# Refining a minibinder against a wheat beta-glucosidase

The starting design is a 63-residue minibinder with three helices, set against a mostly helical patch of its target. That target is a benzoxazinone glucoside beta-D-glucosidase from Triticum urartu, possibly just one domain of it. Nothing here has been tested at the bench: the structures and all changes in binding come from computation.

Target sequence: MADKSTGDVAADGYHKYKDDVNLMADTNLEAYRLSISWSRLIPYGRGAVNPKGLEYYNNLIDELVQRGIQVHIMLLQLDFPQVLEDEYGGWLSPRIVEDFTAFADICFREFGDRVTHWTMIDEPNIGAIGSYDTGLIAPGHCSDPFGVTKCSVGDSTVEPYIAVHNMLLAHASAARLYREKYQ

Starting binder: REIYFMFLKILLKNVKSKEEAKKIFDGLIEDVKKILDEDNEEDLEEIEEIEEVFEELLAQMDN

Predicted starting complex, target first:
């Protein structure tokens, strides 16, 4: 496996997002939608914020705003901390609602002064089906005959249902938080 | 509005009757009401939006 040092990755990422923002400005893009990686910002799922992750997103957001591009943020697309999956089963547990809400709180606090639109959870159809029905996306749960591959764990008749139930609750909780503290 | 449509569409994907759909939704909305406060005007509006989306999807099951 190729070893990419932290310095090399950071330098590459810094130049890459500036190039991307320049292209956006050159094509007269008025708004850009980005996702925040939960695990990059809060590696252990809850508690300590990774300062390099915070710095990266702040720098990207500041560059977009400086170029006059509206920033739209989605809090969850496909990324999810493995540690929470290991601890309580991730989206299959109602415990994730509180942890997602705490993640949202940090994002609203740190970036909200520069963000014009928030999406709490994006593309739940792809995430729930991929993760718990077909098994193609982490954590890779599925059961016969519904899986695309053979999975060692999962129940495709129940788990996508539980995950979407909890995702809707997490969305509602984060939306309420936004209205109470940041609106 | 759009996001609740997507959530509920997945939740009801394999449901074959309106009666089963209502049972599933009743369980969901009960949990939503533990998070959102019906006495708060903005929370109530969100609860009503979720309910409205459900009714729209329920009506689509007849096609």
């Amino acid at each position: 496996m190729a070893d990419k040092s932290t310095g090399d990755v950071a330098a590459d990422g810094y130049h890459k997002y500036k190039d991307d923002v320049n292209l956006m400005a050159d094509t007269n893009l008025e708004a850009y939608r980005l996702s925040i990686s939960w695990s990059r910002l809060i590696p252990y799922g809850r508690g300590a914020v990774n300062p390099k992750g915070l710095e990266y997103y702040n720098n990207l957001i500041d560059e977009l705003v400086q170029r006059g591009i509206q920033v739209h943020i989605m809090l969850l697309q496909l990324d999810f901390p493995q540690v929470l999956e290991d601890e309580y089963g991730g989206w299959l547990s109602p415990r994730i609602v509180e942890d997602f809400t705490a993640f949202a709180d940090i994002c609203f606090r740190e970036f909200g002064d520069r963000v014009t639109h928030w999406t709490m959870i994006d593309e739940p159809n792809i995430g729930a089906i991929g993760s718990y029905d077909t098994g193609l996306i982490a954590p890779g749960h599925c059961s016969d005959p519904f899986g695309v591959t053979k999975c060692s764990v999962g129940d495709s008749t129940v788990e996508p249902y539980i995950a979407v139930h909890n995702m809707l609750l997490a969305h509602a909780s984060a939306a309420r938080l936004y209205r109470e503290k940041y609106q | 509005r759009e996001i609740y449509f997507m959530f509920l569409k997945i939740l009801l994907k394999n449901v074959k009757s309106k009666e089963e759909a209502k049972k599933i939704f009743d369980g969901l909305i009960e949990d939503v009401k533990k998070i959102l406060d019906e006495d708060n005007e903005e929370d109530l509006e969100e609860i009503e939006e979720i309910e409205e989306v459900f009714e729209e999807l329920l009506a689509q099951m007849d096609n």

The binder's first helix lays Phe7 among the target's Ile121, Pro124, Val164, Met167, Leu168 and His171. Its second helix runs along target His165, Leu168 and Leu169, and its acidic third helix faces target Arg176 and Arg179. Each step makes one or more swaps in the binder and is compared with the baseline, the best design so far.

## Aspartate in place of Glu42

Binder Glu42, in the third helix, rests against target Arg179. Shortening it is predicted to be harmless but brings no gain, so the baseline stays. Aspartate keeps both the charge and the contact.

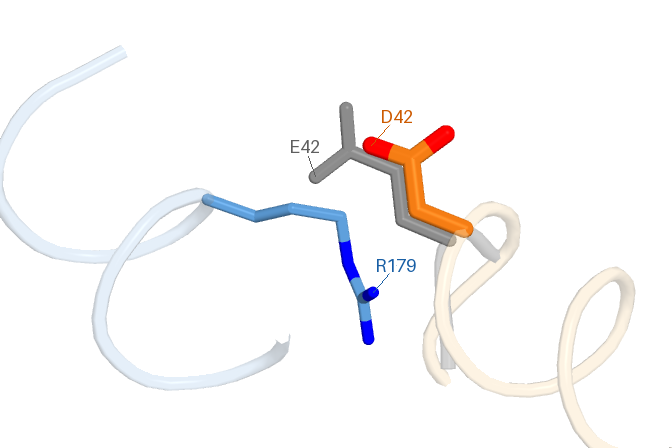
Aspartate in place of Glu42 near target Arg179, with the old side chain gray, the new one orange and the target's residues blue. In every panel, a dashed line is a polar contact in that particular model; only those that persist from model to model count as bonds in the text.

## Arginine, lysine and alanine in place of Asn14, Glu51 and Val53

Asn14 lies in the loop after the first helix, and the other two are in the third helix. None steadily touches the target. Computed binding goes up, and all three swaps join the baseline.

Arg14 forms a salt bridge with target Asp133, packs against Phe146 and hydrogen-bonds to the backbone of Ser156, although binder Tyr4 loses a hydrogen bond to target His171. Lys51 and Ala53 make no lasting contact. Arginine's reach and charge are the likely source of the gain, but it is not tested alone.

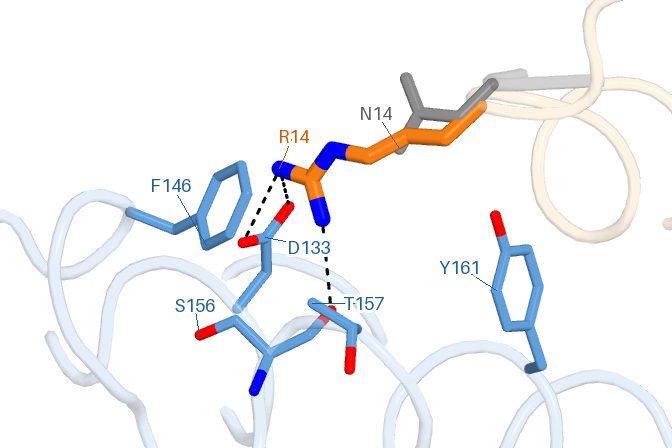
Arginine in place of Asn14, with target Asp133, Phe146, Ser156, Thr157 and Tyr161.

## Valine in place of Arg14, glutamine in place of Leu28 and Leu36

Arg14 holds the contacts just described. Leu28, in the second helix, lies against target His165 and Leu168, while Leu36, in the following loop, meets target Ala172 and Arg176. The modelled interface deteriorates sharply, and the swaps are dropped.

No reliable binding pose emerges. Losing a salt bridge and making two hydrophobic contacts polar could each contribute.

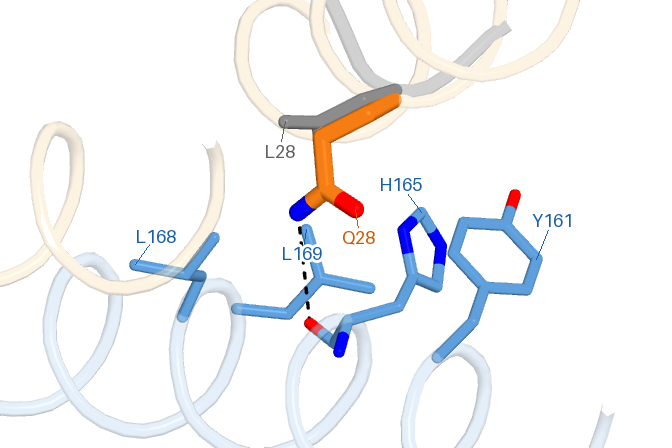
Glutamine in place of Leu28, with target Tyr161, His165, Leu168 and Leu169.

## Serine in place of Ile3, isoleucine in place of Leu8

Ile3, just before the first helix, packs against target Pro124 and His171. Leu8, within that helix, only grazes target Leu168. The pair is predicted to be helpful and is carried forward.

Ser3 merely brushes His171, and Ile8 grazes Leu168 as leucine did. The contacts do not explain the gain.

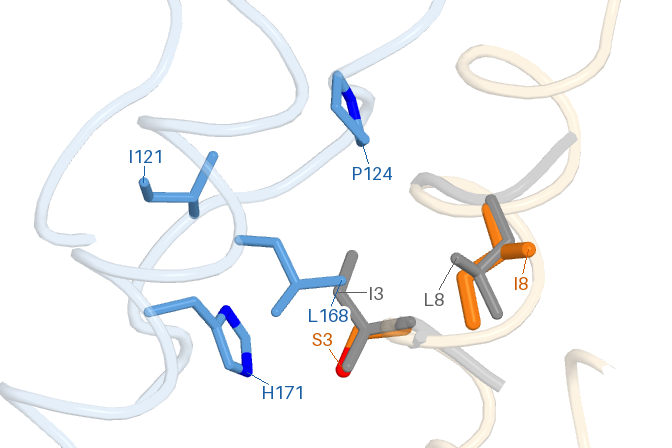
Serine and isoleucine in place of Ile3 and Leu8, with target Ile121, Pro124, Leu168 and His171.

## Lysine in place of Ser3, methionine in place of Leu11 and Arg14

Ser3 sits at the interface's edge, and Leu11, in the first helix, packs against target Tyr161 and Val164. Arg14 now also packs against and hydrogen-bonds to Tyr161. Computed binding goes down steeply, so the baseline stands.

Lys3 and Met11 keep their predecessors' contacts, and binder Ile24 now meets target Tyr161. Met14, however, touches only target Thr157, and binder Lys13 loses its own salt bridge to Asp133. Leaving that aspartate without either partner is the most plausible cost.

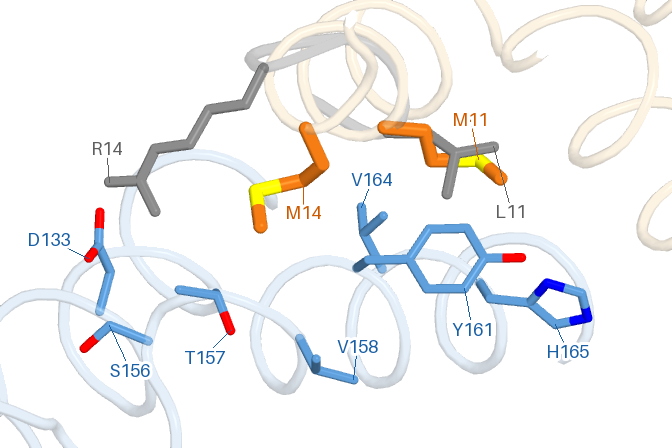
Methionine in place of Leu11 and Arg14, with target residues including Asp133, Thr157, Tyr161 and Val164.

## Aspartate in place of Glu42, revisited

Glu42 still rests against target Arg179 in the updated baseline. The modelled interface holds steady, and glutamate stays. Aspartate again keeps the contact, suggesting that length matters little here.

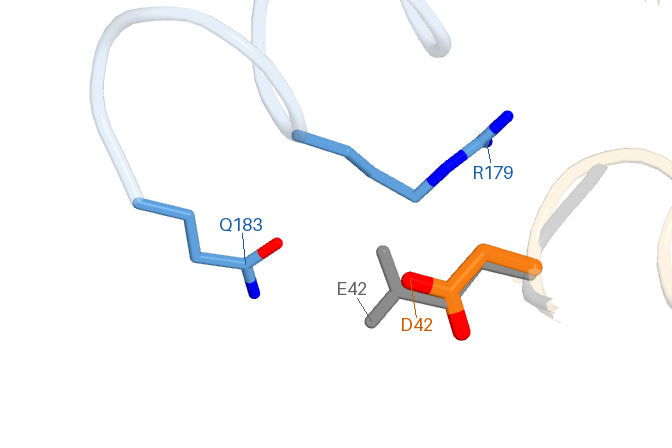
Aspartate in place of Glu42, with target Arg179 and Gln183.

## Alanine in place of Leu36

Leu36 packs against target Ala172 and Arg176. This single swap is predicted to be very harmful and is discarded. The binder no longer settles into a dependable pose, probably because a methyl group cannot cover Ala172 and the arginine's hydrocarbon stem.

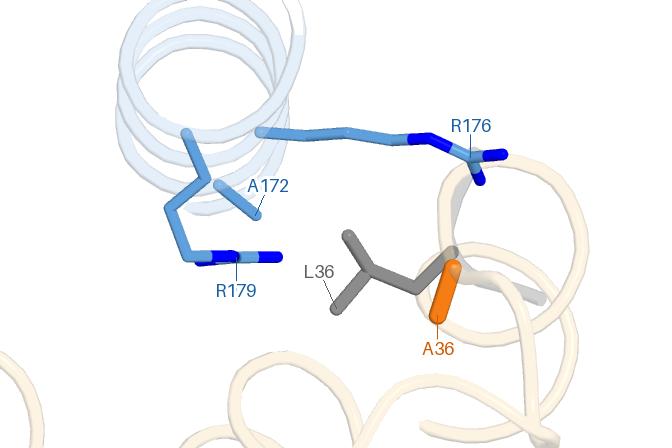
Alanine in place of Leu36, with target Ala172, Arg176 and Arg179.

## Asparagine in place of Tyr4, arginine in place of Asp43

Tyr4, in the first helix, lies against target Leu168 and His171. Asp43, in the third, forms salt bridges with target Arg176 and Arg179. Computed binding goes far down, and neither swap is kept.

The resulting pose is too uncertain to read. A positive charge facing two arginines should be repelled, but the missing aromatic ring may matter too.

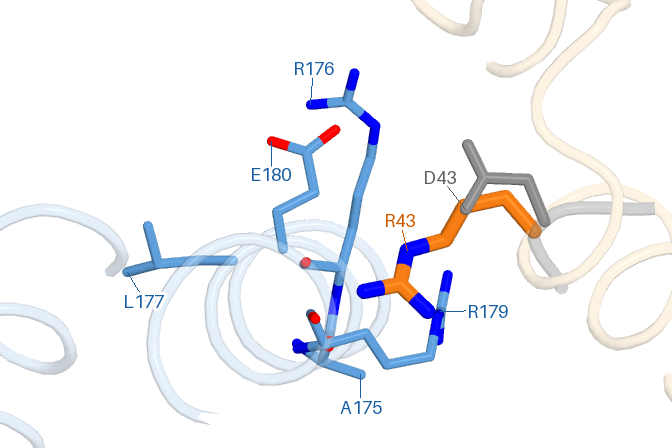
Arginine in place of Asp43, overlaid on the baseline's pose, with target residues including Arg176 and Arg179.

## Alanine in place of Leu11, threonine in place of Glu46

Leu11 covers target Tyr161 and Val164, while Glu46, in the third helix, forms a salt bridge with target Arg179. The modelled interface deteriorates badly, leaving the baseline unchanged.

Both shorter side chains scarcely reach their partners, and binder Ile35 loses a backbone hydrogen bond to target Arg176. Lost packing and lost charge may share the blame.

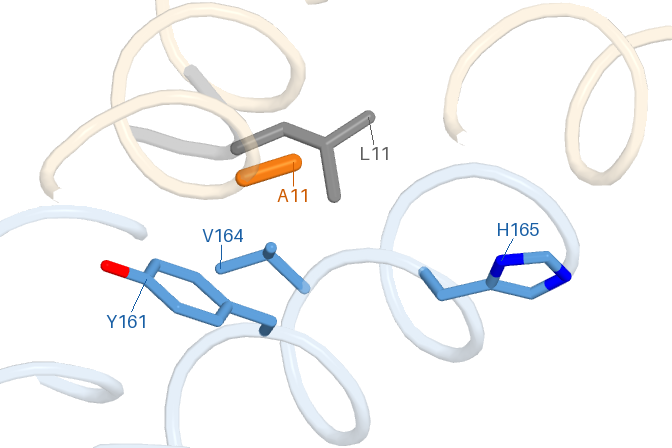
Alanine in place of Leu11, with target Tyr161, Val164 and His165.

## Isoleucine in place of Leu36

Leu36, against target Ala172 and Arg176, gives way to its isomer. The swap is predicted to be severely harmful, so leucine stays.

Ile36 loses Ala172 and only skims Arg176, and a new contact between binder Leu11 and target His165 does not compensate. Isoleucine branches closer to the backbone, so this site seems to need leucine's shape as well as its hydrophobicity.

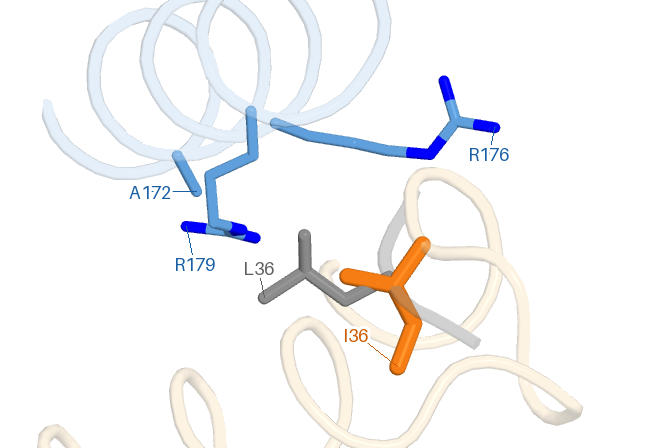
Isoleucine in place of Leu36, with target Ala172, Arg176 and Arg179.

## Aspartate in place of Glu46

Glu46 pairs with target Arg179. Computed binding stays about level, and the swap is not adopted. The shorter acid evidently still reaches, since the salt bridge survives.

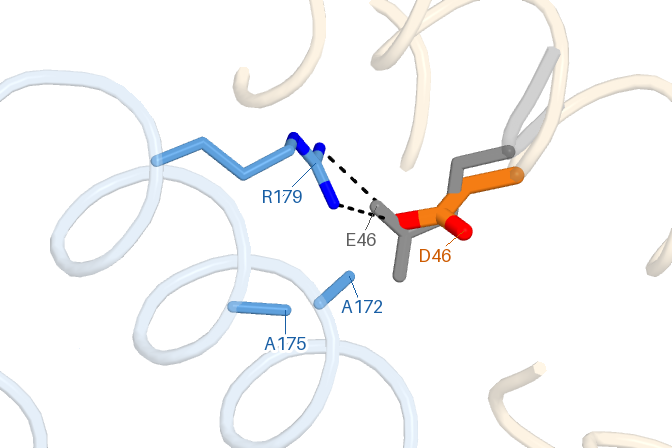
Aspartate in place of Glu46, with target Ala172, Ala175 and Arg179.

## Leucine, proline and tyrosine in place of Ile10, Ile35 and Glu46

Ile10, in the first helix, touches target Pro124, Asn125 and Val164. Ile35, in the second, packs against target Leu169 and Ser173 and makes a backbone hydrogen bond to Arg176. Glu46 pairs with Arg179. Together the swaps are predicted to be highly harmful, and all are dropped.

No trustworthy pose remains. Proline may distort the helix and tyrosine removes a charge, but the individual effects cannot be separated.

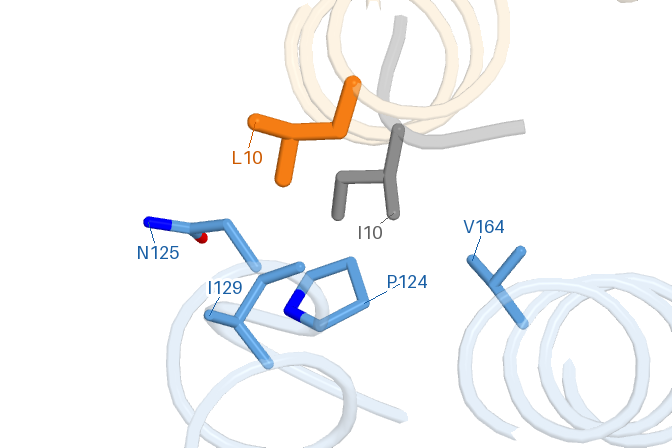
Leucine in place of Ile10, overlaid on the baseline's pose, with target Pro124, Asn125, Ile129 and Val164.

## Isoleucine in place of Tyr4, lysine in place of Met6

In the first helix, Tyr4 meets target Leu168 and His171, and Met6 meets target Pro124 and Asn125. Computed binding goes down heavily, and the baseline holds.

Lys6 keeps Pro124 and gains a salt bridge with target Glu123, but Ile4 makes no steady contact. The new charge pair apparently cannot offset the lost packing.

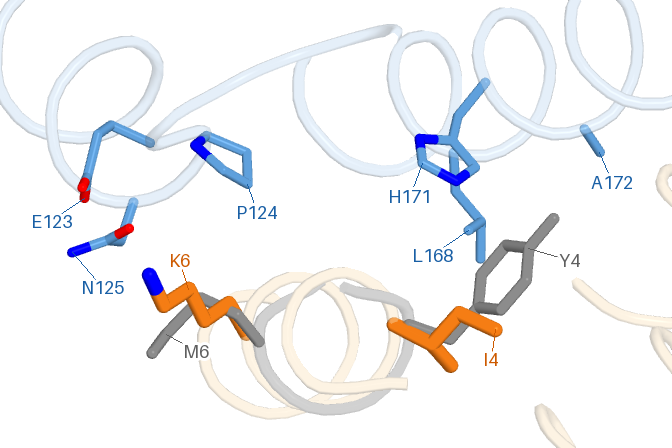
Isoleucine and lysine in place of Tyr4 and Met6, with target residues including Glu123, Pro124, Leu168 and His171.

## Asparagine in place of Glu2

Glu2, near the binder's amino terminus, has no lasting contact with the target. The modelled interface improves, and this variant becomes the baseline.

Asn2 makes no steady contact either. Elsewhere, binder Tyr4 gains target Ala172, Ile8 settles onto Leu168, and Ile10 trades Pro124 for Ile129. The effect seems indirect, perhaps a small reseating of the first helix.

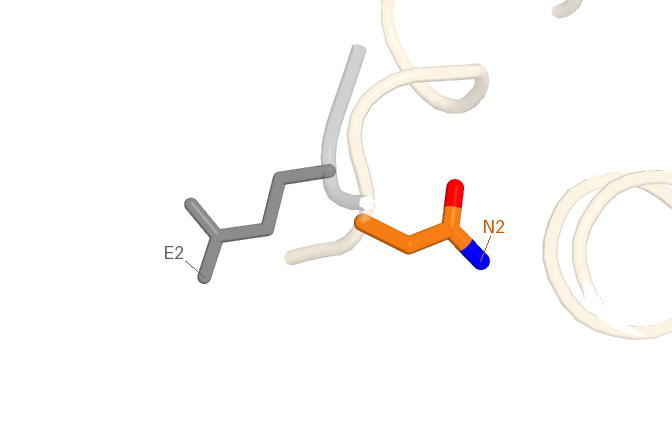
Asparagine in place of Glu2, with no target residue close enough to draw.

## Aspartate in place of Glu46, revisited

Glu46 still pairs with target Arg179. Once more aspartate is predicted to be harmless without helping, so glutamate remains. The salt bridge persists, though binder Ile8 loses its packing against target Leu168.

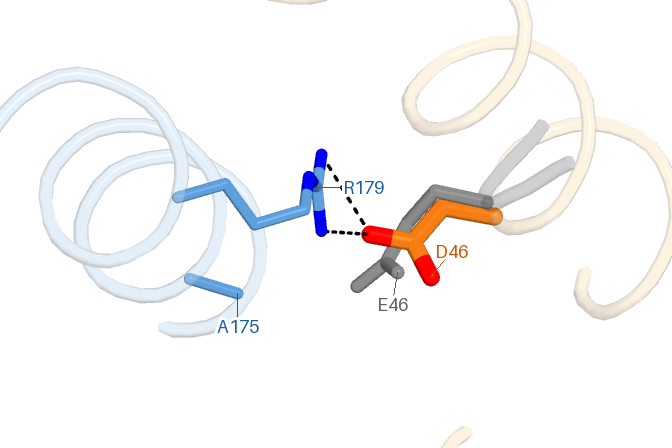
Aspartate in place of Glu46, with target Ala175 and Arg179.

## Tryptophan in place of Phe7

Phe7 nestles among target Ile121, Pro124, Val164, Met167, Leu168 and His171. Computed binding goes down, and phenylalanine is retained.

Trp7 loses Val164, while binder Tyr4, Met6 and Ile8 lose target Ala172, Pro124 and Leu168, respectively. The larger ring probably nudges the helix out of position.

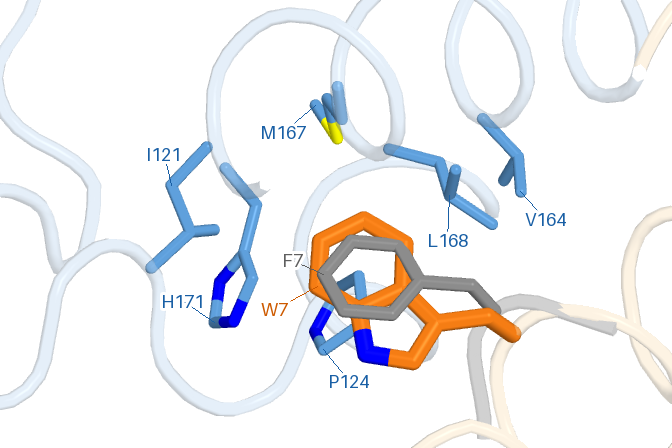
Tryptophan in place of Phe7, with target Ile121, Pro124, Val164, Met167, Leu168 and His171.

## The resulting design

The best design carries Asn2, Ser3, Ile8, Arg14, Lys51 and Ala53. Its interface is modelled with confidence, and its computed binding is far above that of the start.

Final binder: RNSYFMFIKILLKRVKSKEEAKKIFDGLIEDVKKILDEDNEEDLEEIEEIKEAFEELLAQMDN

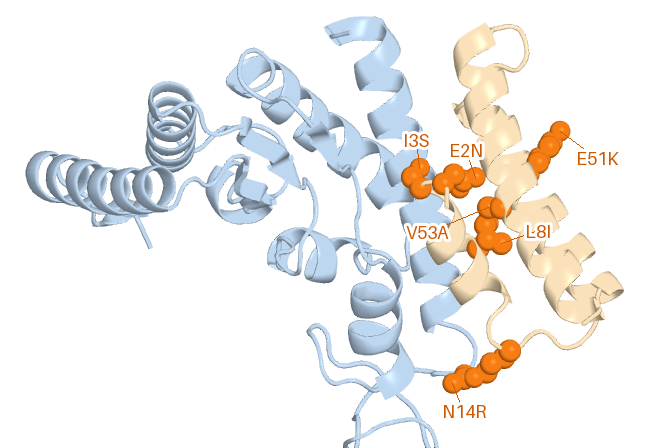
The final complex, with the target pale blue, the binder pale orange and the changed side chains as orange spheres.

## What this target wants from a binder

The predictions favor a well-fitted hydrophobic center. Single swaps support phenylalanine over tryptophan at binder position 7, and leucine over alanine or isoleucine at 36. Binder Tyr4, Met6, Ile10, Leu11, Leu28 and Ile35 complete the packing, though the evidence for them comes only from combined swaps.

Around that center, the predictions favor complementary charges: binder Lys13 and Arg14 facing target Asp133, and acids at binder positions 42, 43 and 46 facing target Arg176 and Arg179. Either acid serves at 42 and 46. At the margin, asparagine is favored over glutamate at position 2.

The changes to avoid, on these predictions, are enlarging Phe7 and shrinking or reshaping Leu36. Less certainly, so are removing the ring of Tyr4, stripping or reversing the paired charges, and putting proline in the second helix.